# Editing a minibinder against a Pseudomonas inhibitor of cysteine peptidase

The target was an inhibitor of cysteine peptidase from an unclassified Pseudomonas, possibly a single domain of the protein.

Target sequence: MNTLLSRCGLGLGIVALAACTGHGPGPQRTVSLSKQSQCPLPLVVGQHVDLKLPSLPTSGFRWKVVDAAPGVLQSLGPEVYTDPEDAGLVGGNGQSLWRFKAIAAGQAHLKLVSQQPWAPEVKPVDTFDCAVVVK

Its site comprised a short helix at Pro57 to Ser59, strands bearing Arg62, Lys64, Val80 and Tyr81, and nearby loops, including one containing Pro117 and Trp118. A 73-residue minibinder met this surface with its N-terminal loop, helix 1, helix 4 and adjoining loops.

Starting binder: PPIPFPKTLEQHRELFELLKEESNLKNGEEYERYIDEGDEEGVYNYLKEMRNKSNDPDYYILFMMMKEFLKSR

Folding the sequences together gives this model.
Amino acid sequence: MNTLLSRCGLGLGIVALAACTGHGPGPQRTVSLSKQSQCPLPLVVGQHVDLKLPSLPTSGFRWKVVDAAPGVLQSLGPEVYTDPEDAGLVGGNGQSLWRFKAIAAGQAHLKLVSQQPWAPEVKPVDTFDCAVVVK
Amino acid sequence: PPIPFPKTLEQHRELFELLKEESNLKNGEEYERYIDEGDEEGVYNYLKEMRNKSNDPDYYILFMMMKEFLKSR
């Protein structure tokens, strides 16, 4: 996808319709989500979401999905963890990835907490809470 | 402050079962056999292998807890 111009028509695989409001190449089938500042997150039914968060399971902290935006998002699989050395990450944390699909119009929350699994009554050390708006 | 780590192999088994309820951890038959046999090195090597093969963060947690258990003996 080495396009220099987003106005290239069908010959370069870029759709030049009003739908070109995304990241440029083709329809945005997957939205990358990694920061609270991206929320509220606008989605369209059928889009996928890749949620990536810094993750520290080697210190005993585990992300738990506490609100999965039910009826609005559908999980596409289990959490996938990448160790920092394998991911080429700077700063020492690994990364966790969750994949979802927007399955219905509506608004809901995708909410996760990071905590030690043997101490669920202790306050989480981190929280991610993202309002998703699907149309 | 540090939260108490499992201090016996049975407590490691309990942690595995807790994690399994909310994750996609595989059947732990080999793990459970090592636990039942008291084979600490077997548990360590199994979890090391699973951590290396798996993209599941829970194997990283289990391996680190077993590693700390062995250091504390």
């Amino acid at each position: 996808m080495n396009t220099l111009l987003s106005r290239c028509g069908l010959g370069l695989g870029i759709v030049a319709l009003a739908a070109c409001t995304g990241h440029g190449p083709g329809p945005q089938r997957t939205v990358s989500l990694s920061k609270q500042s991206q929320c509220p997150l606008p989605l369209v039914v059928g889009q996928h979401v890749d949620l990536k968060l810094p993750s520290l399971p080697t210190s005993g902290f585990r992300w738990k999905v506490v609100d999965a935006a039910p009826g609005v998002l559908q999980s596409l699989g289990p959490e996938v963890y990448t160790d920092p050395e394998d991911a080429g990450l700077v700063g020492g944390n690994g990364q966790s990835l969750w994949r979802f699909k927007a399955i219905a119009a509506g608004q809901a929350h995708l909410k996760l907490v990071s905590q030690q699994p043997w101490a669920p009554e202790v306050k989480p050390v981190d929280t991610f809470d993202c309002a998703v708006v699907v149309k | 402050p540090p939260i108490p780590f499992p201090k016996t192999l049975e407590q490691h088994r309990e942690l595995f079962e807790l994690l399994k309820e909310e994750s996609n951890l595989k059947n732990g038959e080999e793990y459970e056999r090592y636990i039942d046999e008291g084979d600490e090195e077997g548990v360590y090597n199994y979890l090391k292998e699973m951590r290396n093969k798996s993209n599941d963060p829970d194997y990283y947690i289990l391996f680190m807890m077993m590693k700390e258990f062995l250091k504390s003996r």

All structures and binding outcomes here were computed, not measured. Each mutant was made from the best design so far, called the parent, and compared with it.

## Pro57Trp and Met65Ile

This mutant ranked lower than the parent. Binder Pro57 had nestled against target Pro57, Glu79 and Tyr81, and Met65 against target Trp118. The mutant could not be placed reliably, so its contacts were unknown. Tryptophan may have been too bulky for the proline's niche, but neither edit was tested alone.

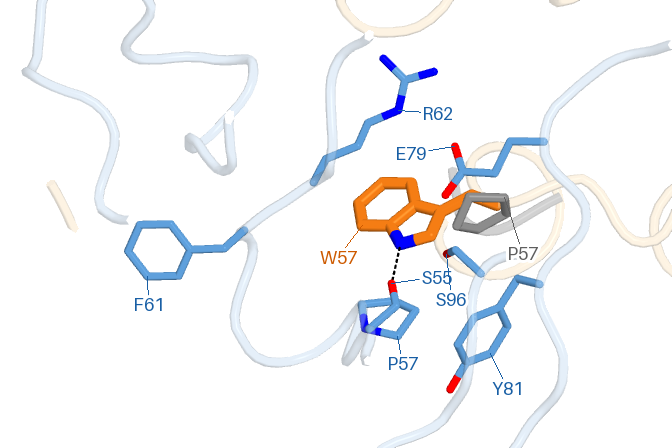
Pro57Trp near target Pro57, Glu79 and Tyr81, with the old side chain gray, the new one orange and target residues blue. Dashes in these pictures mark polar contacts in a single prediction; the text follows the consensus of the predictions, so the two can differ.

## Ile3Met and Asn55Thr

The predicted effect was positive, and this mutant became the parent. Ile3 had rested on target Trp118 and Ala119, whereas methionine only grazed Trp118. Thr55 kept asparagine's contact with target Val80 and its backbone hydrogen bond to Tyr81. Threonine's β-branching favors an extended backbone and may have suited pairing with that strand, although the credit could not be divided.

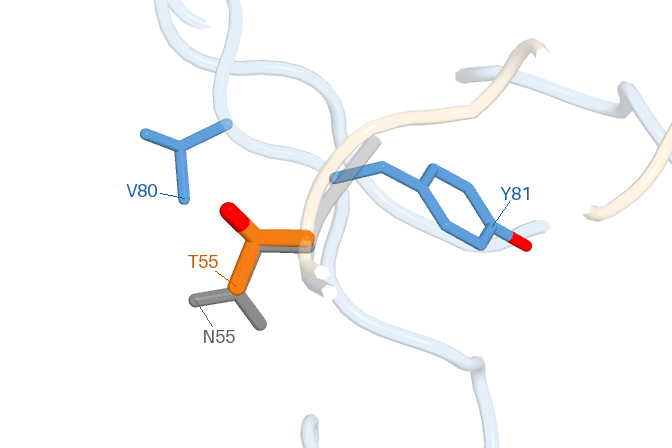
Asn55Thr beside target Val80 and Tyr81.

## Thr55Asn and Ile61Ala

Predicted affinity fell sharply, and no dependable binding arrangement emerged. In helix 4, Ile61 had covered target Pro57, Gly60 and Arg62, a surface too broad for alanine's methyl group. Because the starting design had accommodated Asn55, the lost isoleucine was the likelier cause.

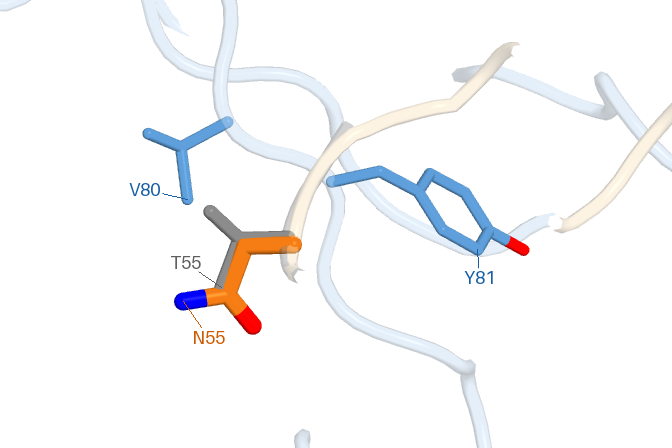
Thr55Asn beside target Val80 and Tyr81.

## Leu18Ile

The ranking was essentially unchanged, and the parent stayed. Leu18, in helix 1, had leaned on target Pro117, which isoleucine scarcely reached. That contact apparently contributed little.

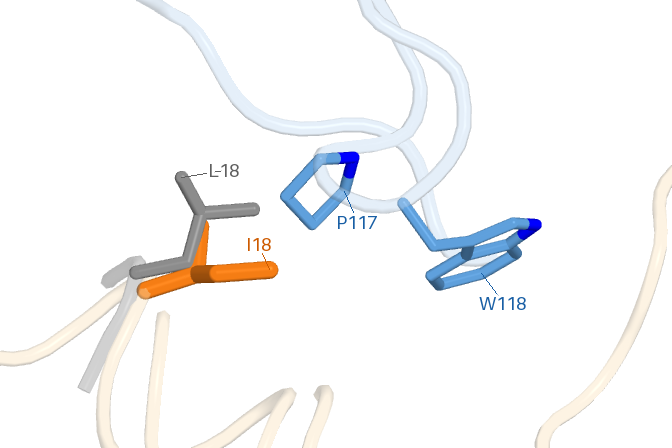
Leu18Ile near target Pro117 and Trp118.

## Leu19Gly, Ser23Asn and Met64Leu

Together these edits were predicted to impair binding. Leu19 had lain against target Arg62 and Pro117, but glycine only brushed Arg62, as did either residue at binder position 23. Leu64 touched target Ser59 instead of Thr58. Binder Ile61 gained contact with Pro117 while Leu18 lost it, and Glu22 lost its salt bridge to target Lys64. Glycine, which removes a side chain and destabilizes helices, was a plausible culprit.

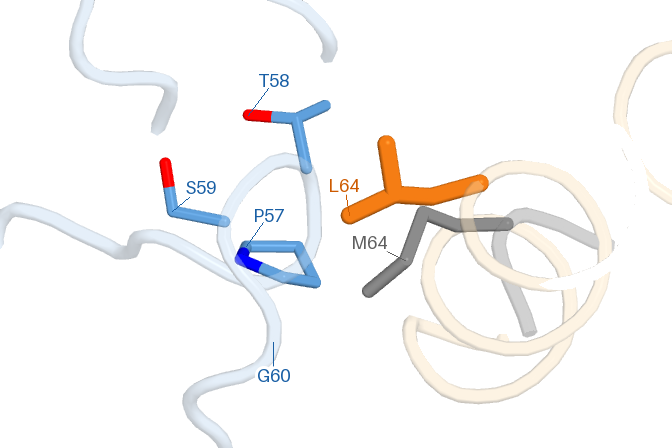
Met64Leu beside target Thr58 and Ser59.

## Pro1Gly

Predicted affinity held about level, so the edit was not kept. Neither residue at the binder's N-terminus touched the target consistently, leaving little to gain or lose.

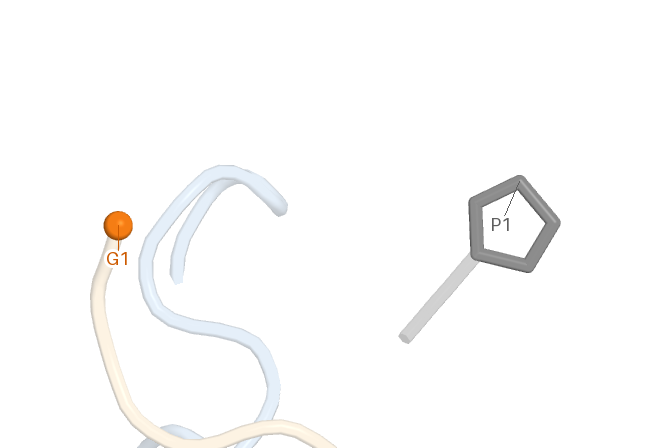
Pro1Gly, with the old binder laid onto the new pose and no target residue close enough to draw.

## Leu18Lys, Glu22Ala and Asp56Glu

The combination ranked lower. Glu22, in helix 1, had formed salt bridges with target Arg62 and Lys64 and a backbone hydrogen bond with Arg62; alanine merely skimmed target Pro117. Lys18 met Trp118 instead of Pro117, and Glu56 formed a salt bridge to Arg62 where aspartate had made no lasting contact.

Elsewhere, binder Pro1 and Met3 gained contacts with target Val122 and Trp118, while Leu19 and Asn24 lost theirs with Arg62 and Pro78. The new charge pair probably could not replace those of Glu22.

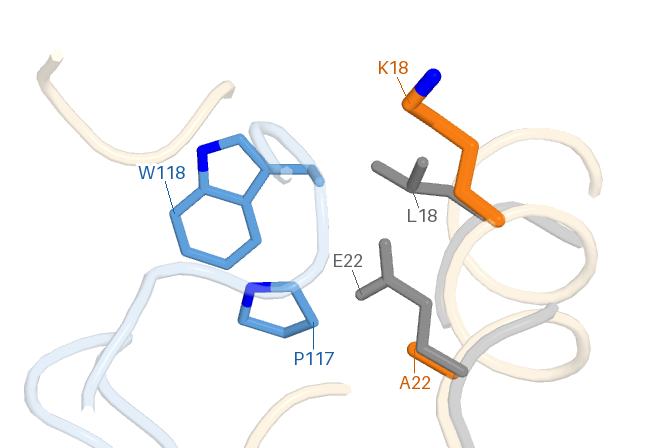
Glu22Ala and Leu18Lys with target Pro117 and Trp118, the old binder laid onto the new pose.

## Thr55Asp and Asp58Ser

The predicted effect was negative. Asp55 preserved threonine's contacts with target Val80 and Tyr81. In helix 4, Ser58 offered target Arg62 a hydrogen bond in place of aspartate's salt bridge, and binder Glu22 also lost its bridge to that arginine. Weaker charge pairing could explain the result, as could placing a carboxylate beside nonpolar Val80.

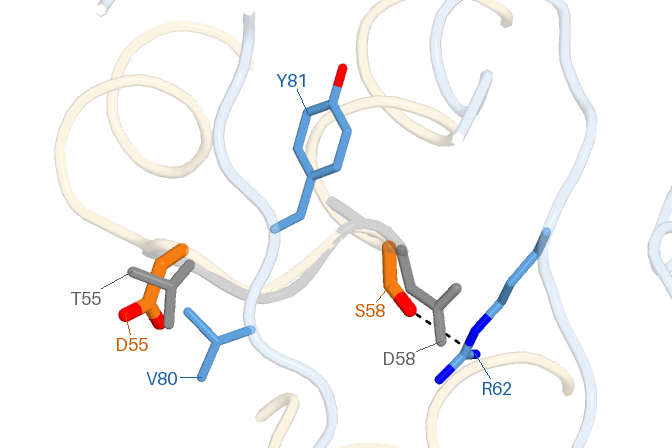
Thr55Asp and Asp58Ser with target Arg62, Val80 and Tyr81.

## Met64Leu

Alone, this edit left the ranking about the same and was not adopted. The helix 4 side chain again shifted from target Thr58 to Ser59, and binder Tyr60 lost contact with target Asp83. This tolerance suggested that Leu19Gly or Ser23Asn had caused the earlier decline.

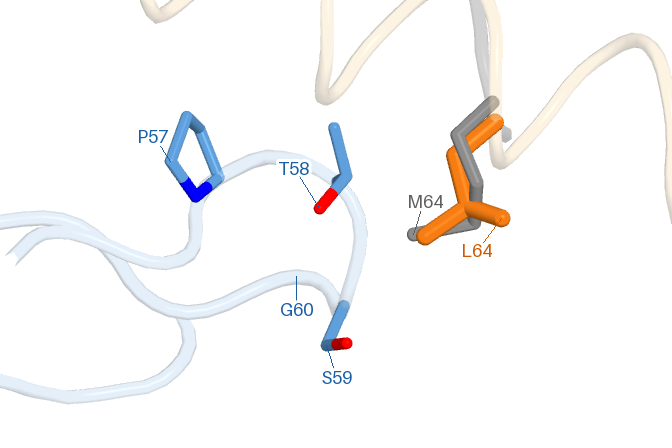
Met64Leu near target Pro57, Thr58, Ser59 and Gly60.

## Phe5Pro and Thr55Asp

Predicted affinity fell. Phe5, in the N-terminal loop, had pressed against target Trp118, but proline made no persistent contact, and binder Leu19 lost its hold on target Arg62. Asp55 again retained the Val80 and Tyr81 contacts. Losing the aromatic pairing was a reasonable explanation, although Asp55 had now appeared in two lower-ranking mutants and might have contributed.

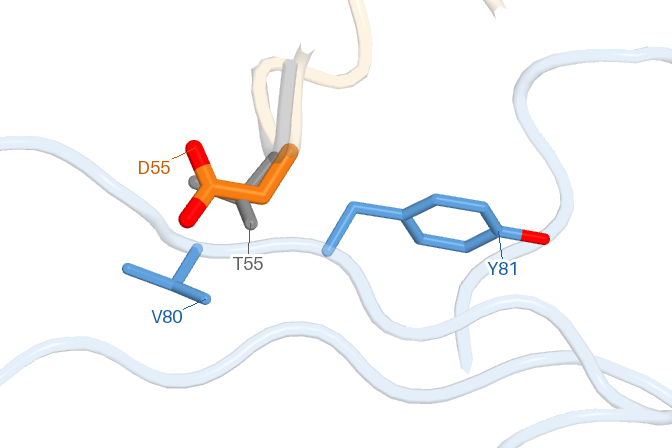
Thr55Asp beside target Val80 and Tyr81.

## Met64Gln

This edit was predicted to improve binding and was carried forward. Glutamine kept methionine's contact with target Thr58. Binder Pro2 and Met3 gained contacts with target Glu121 and Trp118, while Leu15 lost its contact with Trp118. An amide may have suited the polar neighborhood of Thr58 and Ser59 better than methionine or leucine, though no new hydrogen bond appeared to support this.

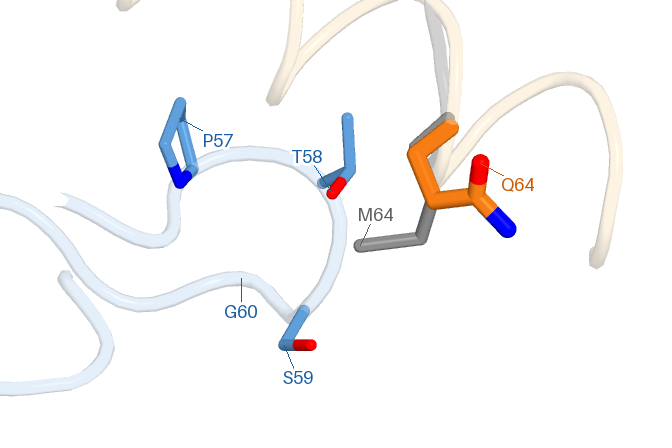
Met64Gln beside target Thr58 and Ser59.

## Glu22Pro

The mutant ranked far lower. Proline abandoned the salt bridges to target Arg62 and Lys64 and made no regular contact of its own. Binder Pro2 and Phe5 lost touch with target Glu121 and Trp118, and Leu19 lost a backbone hydrogen bond to Arg62, although Leu15 now reached Trp118 and binder Pro57 reached Arg62. As with alanine, the missing charge probably mattered, and proline may also have distorted helix 1.

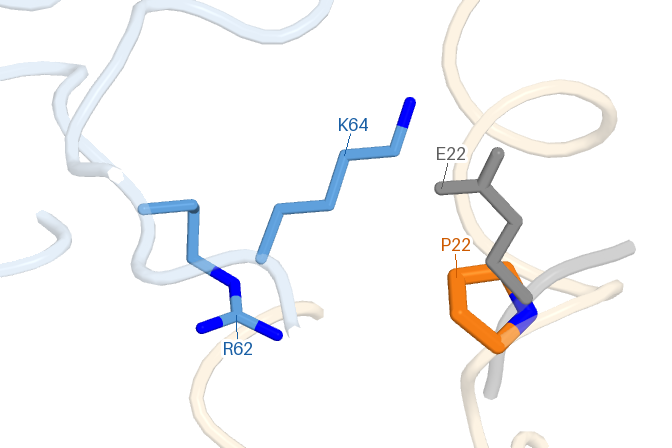
Glu22Pro with target Arg62 and Lys64.

## Leu19Phe

Predicted affinity rose, making this the new parent. Like leucine, phenylalanine lay against target Arg62 and Pro117, though without the backbone hydrogen bond to Arg62. Its broad ring plausibly covered the arginine and proline better.

The binder's N-terminal loop also rearranged. Pro2 moved from target Glu121 to Phe61, and Met3 left Trp118 for Ala119 and a backbone hydrogen bond with Gln116. Binder Leu18 lost its packing against Pro117.

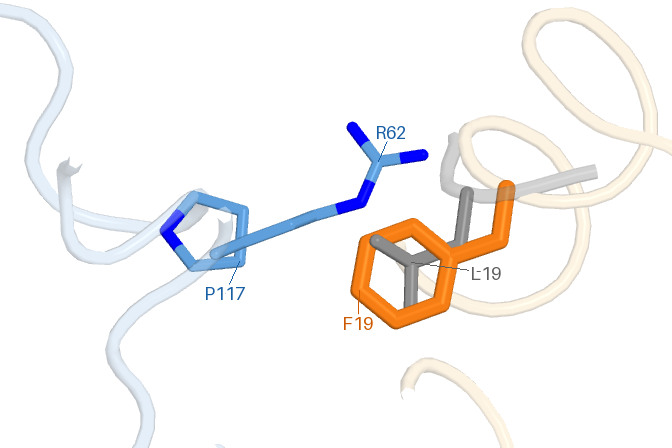
Leu19Phe with target Arg62 and Pro117.

## Leu18Ile, Phe19His and Pro57Glu

The predicted effect was strongly negative, and the model found no trustworthy placement. Leu18Ile had been harmless earlier, which pointed to the other edits. Histidine put a more polar ring where Phe19 had covered target Arg62 and Pro117. Glutamate replaced compact binder Pro57, which had sat against target Pro57, Glu79 and Tyr81, and may have been repelled by Glu79.

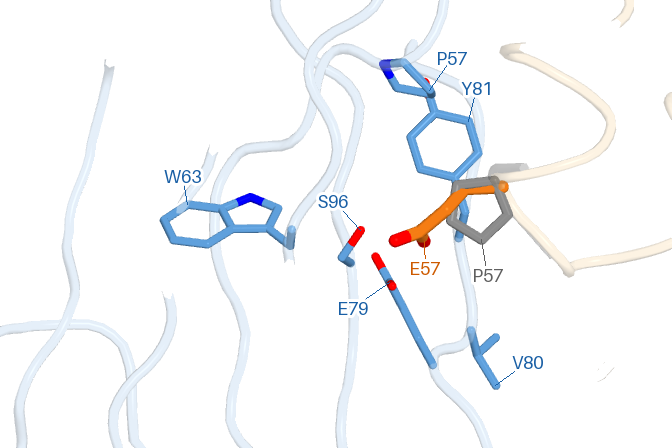
Pro57Glu near target Pro57, Glu79 and Tyr81, with the mutant laid onto the earlier design's pose.

## Met3Lys, Phe69Leu and Arg73Gln

This mutant ranked higher, and all three edits were kept. Lys3 retained the backbone hydrogen bond to target Gln116 and the Ala119 contact, adding contact with Val122 and a salt bridge to Glu121. Lysine's hydrocarbon stem and charged tip matched this mixed surface. Binder positions 69 and 73 had no stable target contact before or after, so Lys3 was the likeliest contributor, though it was not isolated.

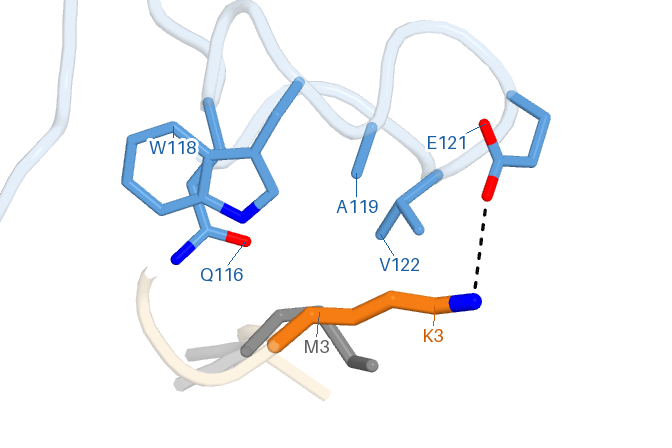
Met3Lys with target Gln116, Ala119, Glu121 and Val122.

## Pro6Gly and Asp58Pro

These edits were predicted to impair binding severely, leaving no credible bound structure. Pro6 had rested on target Trp118, and Asp58 had paired with target Arg62. Glycine may have loosened the N-terminal loop, while proline removed a charge and may have strained helix 4. Their effects could not be separated.

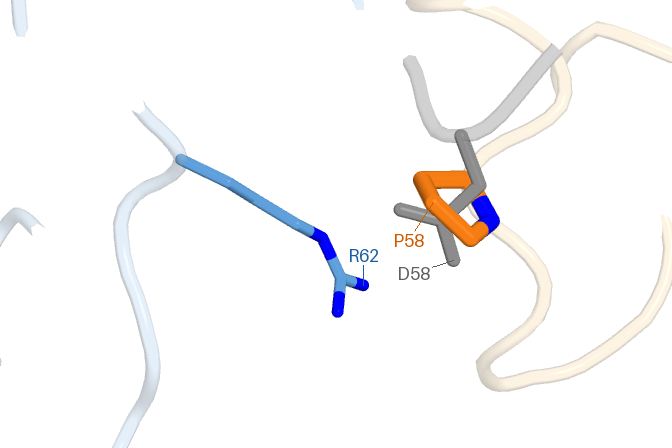
Asp58Pro beside target Arg62.

## The final design

The best design was the Met3Lys, Phe69Leu and Arg73Gln mutant. It ranked far higher than the start and had a confidently predicted interface. Relative to the starting binder, it carried Ile3Lys, Leu19Phe, Asn55Thr, Met64Gln, Phe69Leu and Arg73Gln.

Final binder: PPKPFPKTLEQHRELFELFKEESNLKNGEEYERYIDEGDEEGVYNYLKEMRNKSTDPDYYILFQMMKELLKSQ

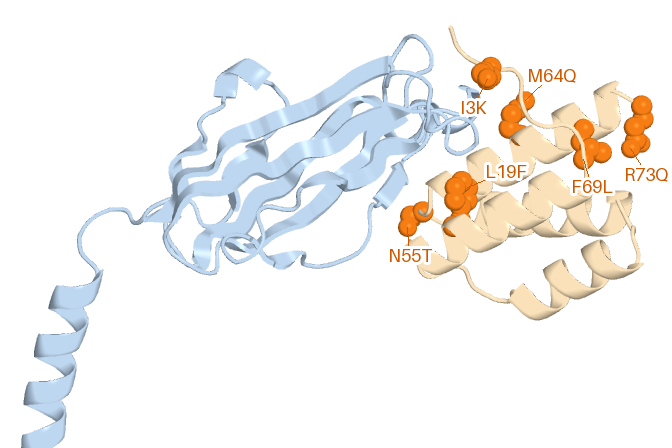
The final complex, with the target pale blue, the binder pale orange and side chains differing from the start as orange spheres.

## What this target wants from a binder

The predictions favored acidic residues at binder positions 22 and 58, both facing target Arg62, with Glu22 also reaching Lys64. Hydrophobic bulk surrounded these charge pairs: Phe19 on target Arg62 and Pro117, and Ile61 on target Pro57 and Arg62. Compact binder Pro57 fitted beside target Tyr81, as did Tyr60, which was never varied. Thr55 paired with the target's Val80 and Tyr81 strand, and polar Gln64 was preferred beside Thr58.

In the binder's N-terminal loop, the favored arrangement placed the rings of Phe5 and Pro6 on target Trp118, with Lys3 reaching Glu121. Positions 1 and 18 tolerated the single edits tried.

The predictions argued against removing either acid, especially with proline, shrinking positions 19 or 61, or stripping the rings from Trp118. Histidine at 19, aspartate at 55, and tryptophan or glutamate at 57 also looked unfavorable. Apart from Glu22Pro, these warnings rested on combined edits and remained inferences.